# Substitutions in a nanobody against a Planctomycetaceae STAS domain protein

The target was a STAS domain-containing protein from Planctomycetaceae.

Target sequence: MTDLSKHFHLYKRGKLTLIGFDARHLDDPTIAADCLDRLLELVDSHQCEVLVVDLMDVKVVSSWILGVLAAVKRHGIDVELYHPTAELRDVLATTHLDNLLHIRHDKQTDETS

Starting nanobody, numbered sequentially rather than by an antibody scheme: QVQLQESGGGLVQPGGSLRLSCAASGSIFSIYVMGWYRQAPGKQREQVATILWNGRTDYADSVKGRFTISRDNAKNTVYLQMNSLKPEDTAVYYCNAARRIGGRGAEESWGQGTQVTVSS

All structures and binding effects described here were computed, not measured.

## Round 1: R56K, R99S and G105N

Binder R56, in CDR2, lay against target L16 and formed a salt bridge with target E80. In CDR3, R99 and G105 only grazed target Y11 and H9, respectively. Together, the three substitutions were predicted to boost binding, and the variant became the incumbent.

K56 kept both partners, while S99 and N105 remained peripheral. The nanobody shifted, bringing its Y32 against target L18 and into a hydrogen bond with target D54, at the cost of some packing by binder V33 and L52. This round alone could not apportion the credit.

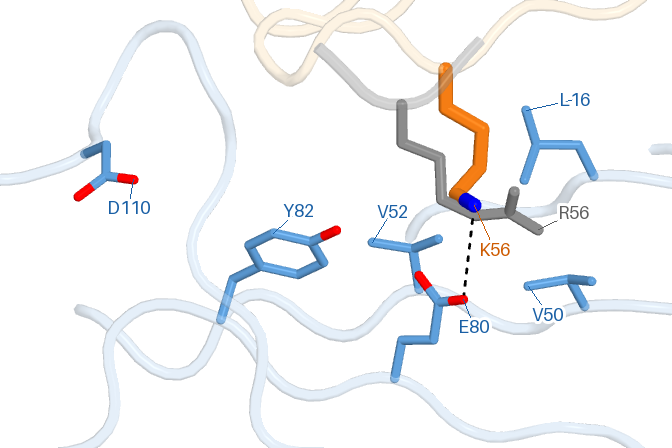
R56K is shown with target L16, V52, E80 and Y82, with the old side chain in gray, the new one in orange and target residues in blue. These views use one predicted model apiece and draw its polar contacts as dashes; the text goes by what most predictions agree on, which may be fewer bonds.

## Round 2: K56R

Arginine was restored at binder position 56, where lysine touched target L16 and paired with E80. Predicted affinity decreased, so K56 stayed.

Arginine made the same contacts, which left the difference unexplained. The reversal did suggest that lysine had contributed to the gain in round 1.

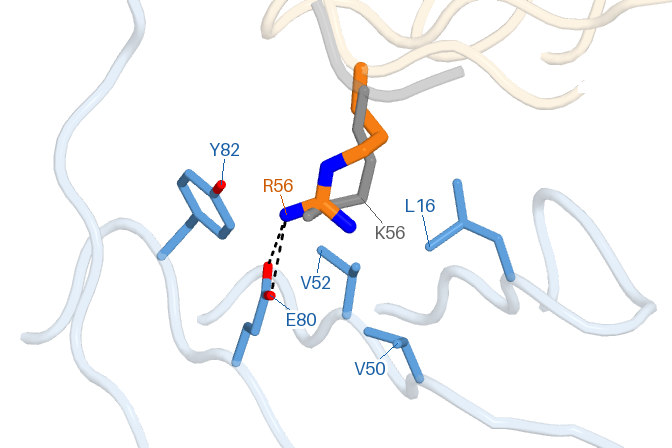
K56R is shown with target L16, V50, V52, E80 and Y82.

## Round 3: Y32L, L52G and R104L

Binder Y32, in CDR1, rested on target Y11 and L18 and hydrogen-bonded to D54. In CDR2, L52 touched target L16, and in CDR3 the backbone of R104 bonded to target H9. The combination was predicted to be very harmful and was dropped.

The variant could not be placed reliably on the target. Losing an aromatic ring and an aliphatic side chain may have removed too much nonpolar surface, although the individual effects were not separated here.

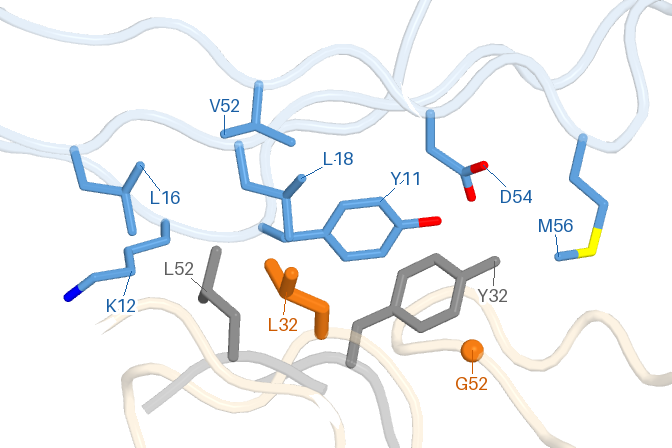
Y32L and L52G are shown with target Y11, L16, L18, V52 and D54.

## Round 4: N54F

Binder N54, in CDR2, leaned on target Y82 and shared a hydrogen bond with it. The phenylalanine variant came out behind in the prediction, and the incumbent stood.

F54 reached target V52, Y82 and D106, but the hydrogen bond was gone, and neighbouring binder W53 lost touch with target V52 and D106. The new ring appeared to compete for surface that the tryptophan already covered.

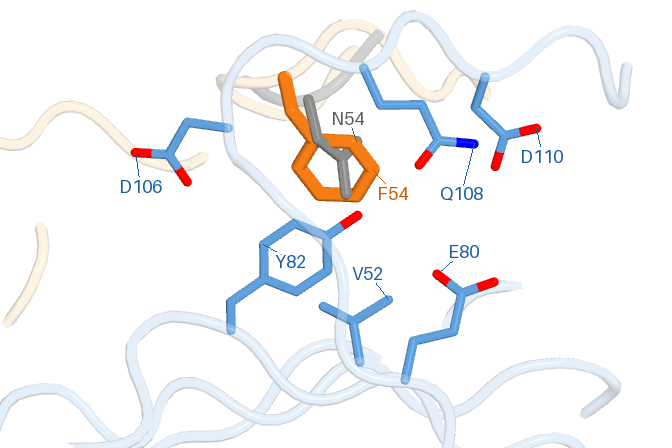
N54F is shown with target V52, E80, Y82 and D106.

## Round 5: L52F

Phenylalanine replaced binder L52, the CDR2 leucine in contact with target L16. Predicted affinity decreased sharply, and leucine was retained.

No dependable model of the complex emerged. Both side chains are hydrophobic, so shape was the likelier problem: a broad, rigid ring may not have fitted where the smaller leucine did.

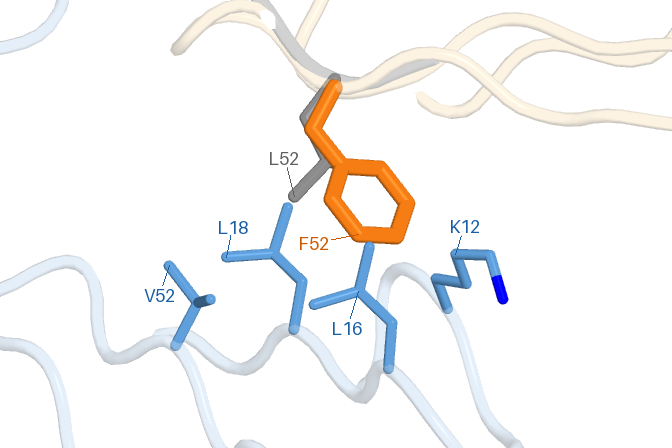
L52F is shown with target K12, L16, L18 and V52, with the variant laid onto the earlier design's pose.

## Round 6: A106P

Binder A106, in CDR3, sat against target Y11. Proline at this position was predicted to be helpful and was carried forward.

P106 kept that contact and added target H9. Its ring probably offered more surface to the two aromatic side chains, and its restricted backbone may have steadied the loop.

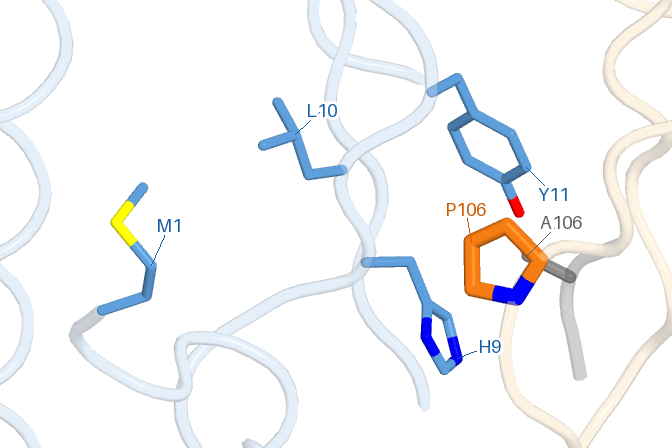
A106P is shown with target H9, L10 and Y11.

## Round 7: D58E

Binder D58, in CDR2, formed a salt bridge with target K12 and touched L16. Glutamate preserved the charge and added a methylene group. The predicted effect was positive, giving a new incumbent.

E58 maintained the salt bridge, lay against target K15 and hydrogen-bonded to the backbone of K15 and L16. The longer reach apparently let one carboxylate serve both a charged partner and the main chain, outweighing a lost hydrogen bond between binder Q47 and target K12.

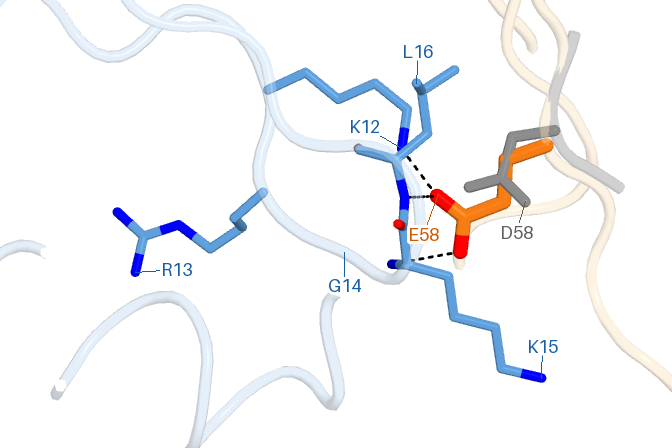
D58E is shown with the target segment from K12 to L16.

## Round 8: Y32F

This substitution removed the hydroxyl from binder Y32, which contacted target Y11, L18 and D54 and hydrogen-bonded to the last of these. It was predicted to diminish binding and was not kept.

F32 preserved the packing and also reached target H83, but could not bond to the aspartate. The hydroxyl therefore seemed useful as a partner for that carboxylate.

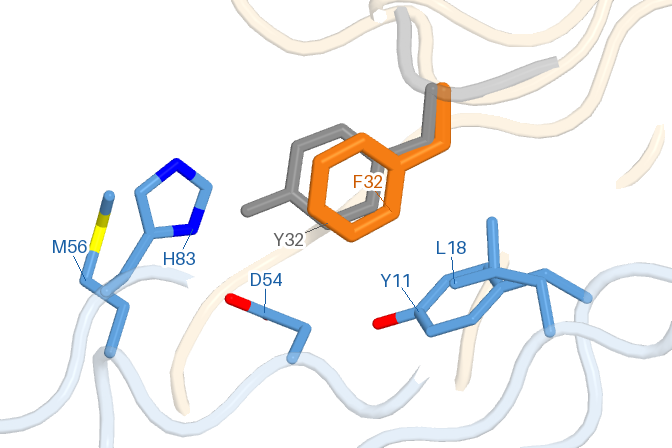
Y32F is shown with target Y11, L18, D54 and H83.

## Round 9: Y32L

The same CDR1 tyrosine, seated on target Y11 and L18 and bonded to D54, was changed to leucine. The predicted effect was strongly negative, and Y32 remained.

L32 touched the same residues without the hydrogen bond. Other contacts rearranged, with binder W53 losing target D106 and binder R100 losing target Y11, despite some gains elsewhere. Set beside round 8, the larger penalty suggested that the flat ring mattered as well as the hydroxyl.

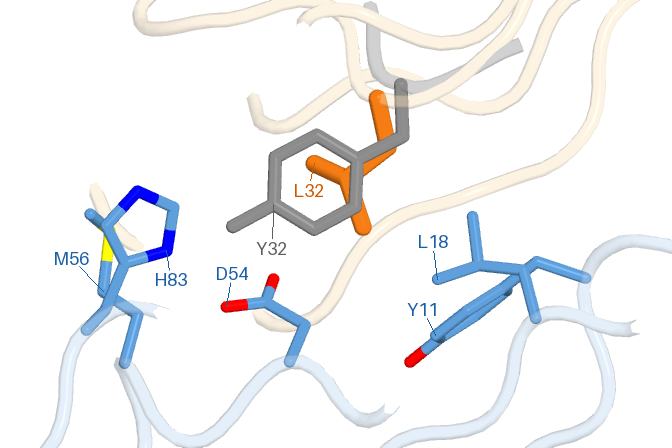
Y32L is shown with target Y11, L18, D54 and M56.

## Round 10: N105Q

In the incumbent, CDR3 residue N105 hydrogen-bonded to target R24. Lengthening it to glutamine was predicted to be harmless but offered no advantage, so asparagine stayed.

Q105 bonded instead to target H9 and the backbone of S5 and F8. These added bonds may have brought little because polar groups must give up water to form them.

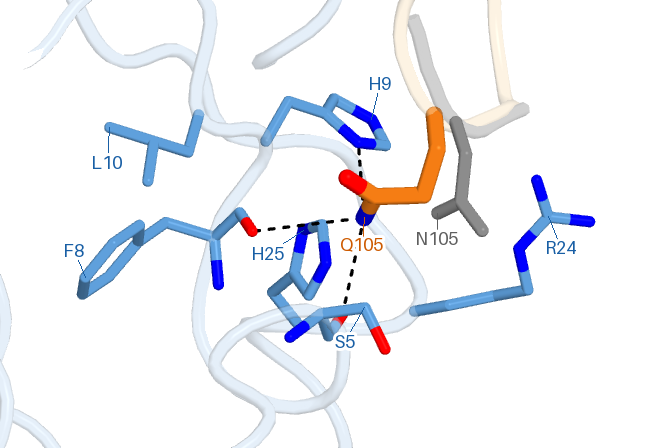
N105Q is shown with target S5, F8, H9 and R24.

## Round 11: N54F, K56R and E58D

Three CDR2 residues changed together. N54 had bonded to target Y82, K56 had met target L16, V52 and E80, and E58 had engaged target K12 and the backbone of K15 and L16. The variant came out far behind in the prediction and was discarded.

The nanobody moved, and its W53 lost target L18, V52 and Y82, while its F54 lay against the latter two. Binder R56 still paired with target E80, but D58 switched to target K15 and made no backbone bonds. Each of these residues had been disfavoured singly, and their costs probably accumulated.

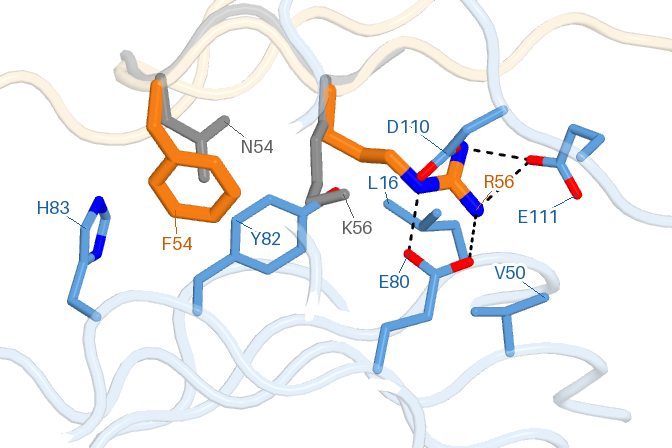
N54F and K56R are shown with target L16, E80, Y82 and H83, with the old binder laid onto the new pose.

## Round 12: K56R, E58D and N105G

These substitutions restored three starting residues. Binder K56 and E58 had formed salt bridges with target E80 and K12, respectively, and binder N105 had bonded to target R24. Predicted affinity decreased, leaving the incumbent in place.

Both salt bridges survived, but R56 lacked the lysine's contact with target V52, D58 lacked the bonds to the target backbone, and G105 made only glancing contact. In line with rounds 2 and 7, matching charges alone seemed insufficient for the best fit.

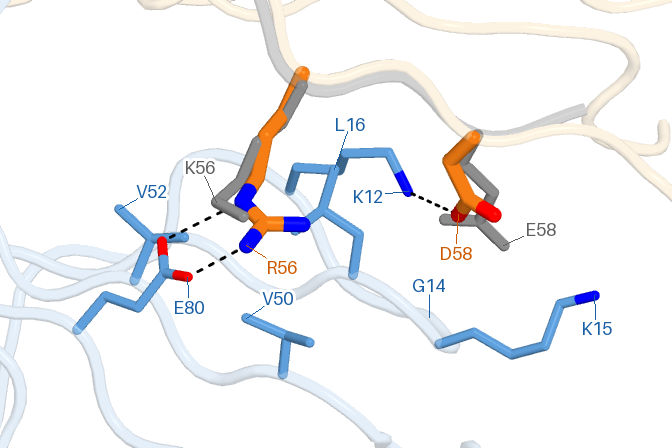
E58D and K56R are shown with target K12, K15, L16, V52 and E80.

## Round 13: P106A

Binder P106, nestled against target H9 and Y11, was returned to alanine. The reversal was predicted to be harmful, and proline was kept.

A106 made no lasting contact with the target. The backbone of binder R104 lost its bond to target H9, while binder I101 picked up contacts with target H9 and Y11. This rearrangement supported the idea that proline organized CDR3.

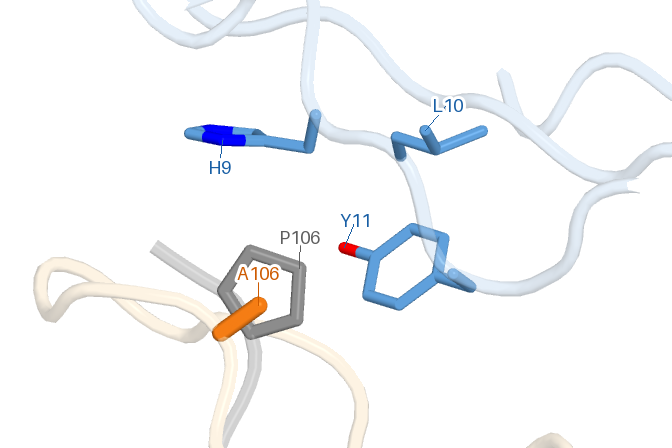
P106A is shown with target H9, L10 and Y11.

## Round 14: N54R, E58A and G103P

Binder N54 bonded to target Y82, binder E58 held target K12 and the nearby backbone, and G103 in CDR3 brushed target D22, R24 and D57. Replacing all three was predicted to diminish binding greatly, and none of the substitutions was adopted.

The modelled complex was too uncertain to interpret. Removing the carboxylate at position 58 was one plausible cause, but the bulky arginine or the constraint of proline could also have contributed.

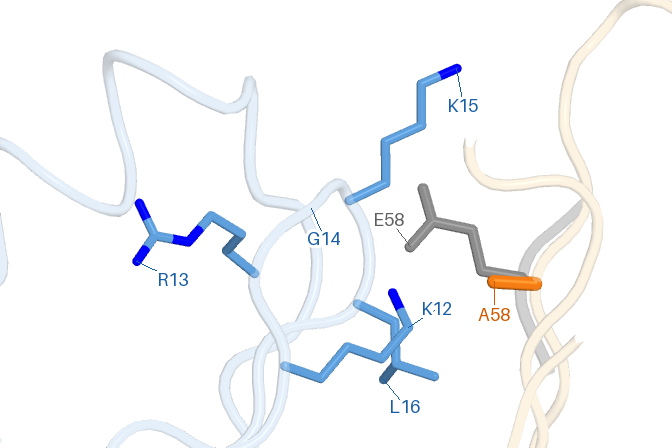
E58A is shown with target K12 to L16, with the variant laid onto the earlier design's pose.

## Round 15: N105S

Serine replaced binder N105, the hydrogen-bond partner of target R24. Predicted affinity was essentially unchanged, and the incumbent was retained.

S105 only skimmed target S5, H9 and R24. Since both a longer and a shorter polar side chain were tolerated, the bond to R24 appeared dispensable.

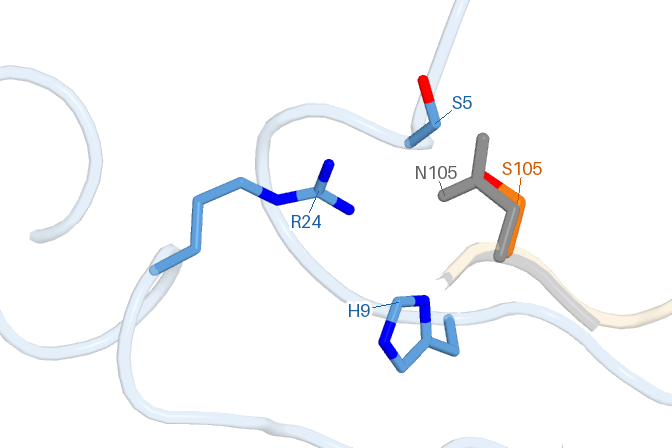
N105S is shown with target S5, H9 and R24.

## Round 16: P106G

Glycine removed the ring with which binder P106 contacted target H9 and Y11. The substitution was predicted to be very harmful and was set aside.

G106 scarcely reached target Y11, and the nanobody shifted. Binder R100 lost its packing with that tyrosine, and binder R104 its backbone bond to target H9. The order of proline, then alanine, then glycine fitted a need for nonpolar surface, backbone stiffness or both.

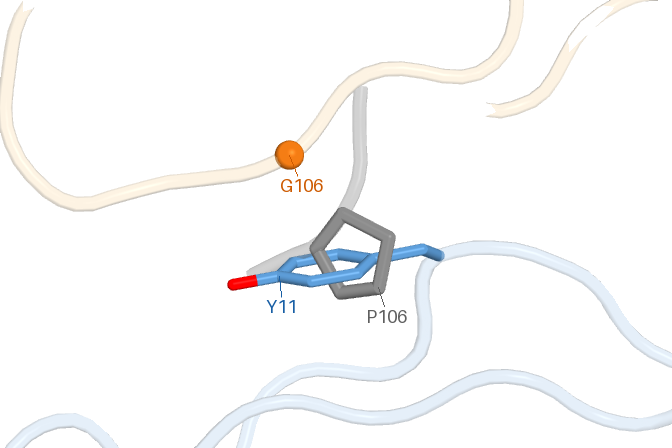
P106G is shown with target Y11, with the old binder laid onto the new pose.

## Round 17: W53E, R100G and N105F

In CDR2, W53 covered target L18, V52, Y82 and H83 and bonded to D106. In CDR3, R100 touched target Y11 and M56 and formed salt bridges with D54 and D57, while binder N105 bonded to target R24. The predicted effect of the three substitutions was strongly negative, and the incumbent stood.

No credible binding arrangement was found. Putting a charge against a largely nonpolar patch and deleting the arginine's salt bridges were both likely to be costly, though neither was tested alone.

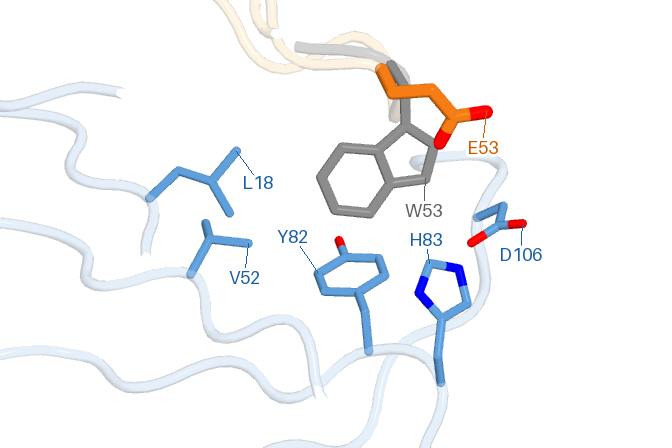
W53E is shown with target L18, V52, Y82, H83 and D106, with the variant laid onto the earlier design's pose.

## Round 18: G103W

Tryptophan replaced binder G103, which lay at the fringe of target D22, R24 and D57. The variant came out far behind in the prediction, so glycine stayed.

W103 found no stable partner. The nanobody shifted and CDR2 lost contacts: W53 with target D106, K56 with target V52, and E58 with the backbone of target L16. Although glycine touched little, its small size or backbone freedom may have allowed the other residues to seat well.

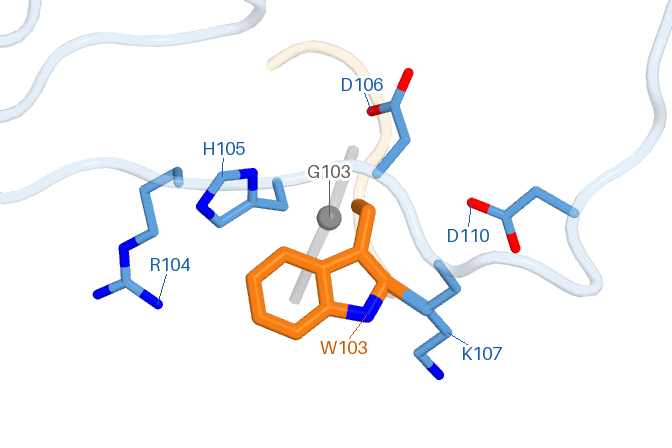
G103W is shown with target residues R104, H105, D106 and K107, with the old binder laid onto the new pose.

## The resulting design and what the target favours

The best design was the incumbent from round 7, carrying R56K, D58E, R99S, G105N and A106P. It came out far ahead of the starting nanobody in the prediction, and its interface was modelled with confidence.

Final sequence: QVQLQESGGGLVQPGGSLRLSCAASGSIFSIYVMGWYRQAPGKQREQVATILWNGKTEYADSVKGRFTISRDNAKNTVYLQMNSLKPEDTAVYYCNAASRIGGRNPEESWGQGTQVTVSS

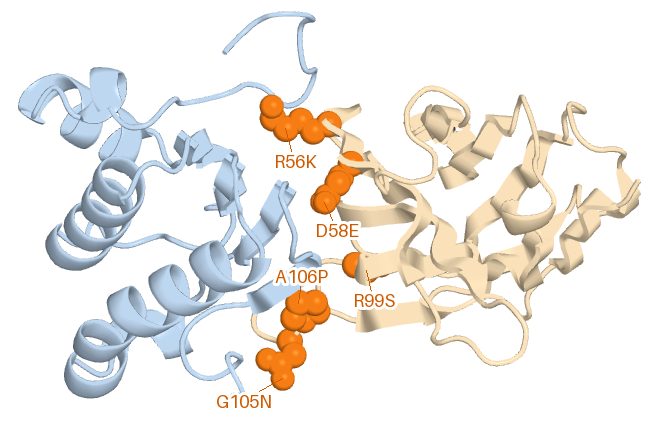
The final complex is shown with the target in pale blue, the binder in pale orange and the side chains that differ from the start as orange spheres.

The predictions favoured a closely fitted nonpolar centre over the target's strands. Binder position 32 did best with tyrosine, whose ring met target Y11 and L18 and whose hydroxyl served D54. Leucine suited position 52, against target L16, L18 and V52. Binder W53 spanned the patch around target Y82, helped by the small, polar N54 beside it, and binder R100 paired with target D54 and D57. The case for W53 and R100 rested on their contacts and one combined substitution.

Around this centre, the predictions favoured lysine over arginine at binder position 56, opposite target E80, and glutamate over aspartate at 58, reaching both target K12 and the adjacent backbone. Proline was preferred at 106, against target H9 and Y11, whereas 105 accepted asparagine, glutamine or serine.

The predictions argued against large aromatic side chains at binder positions 52, 54 and 103, against removing the ring or hydroxyl at 32, and against a smaller, more flexible residue at 106. New contacts were no guarantee of a predicted gain, especially when they cost a hydrogen bond or displaced a well-seated neighbour.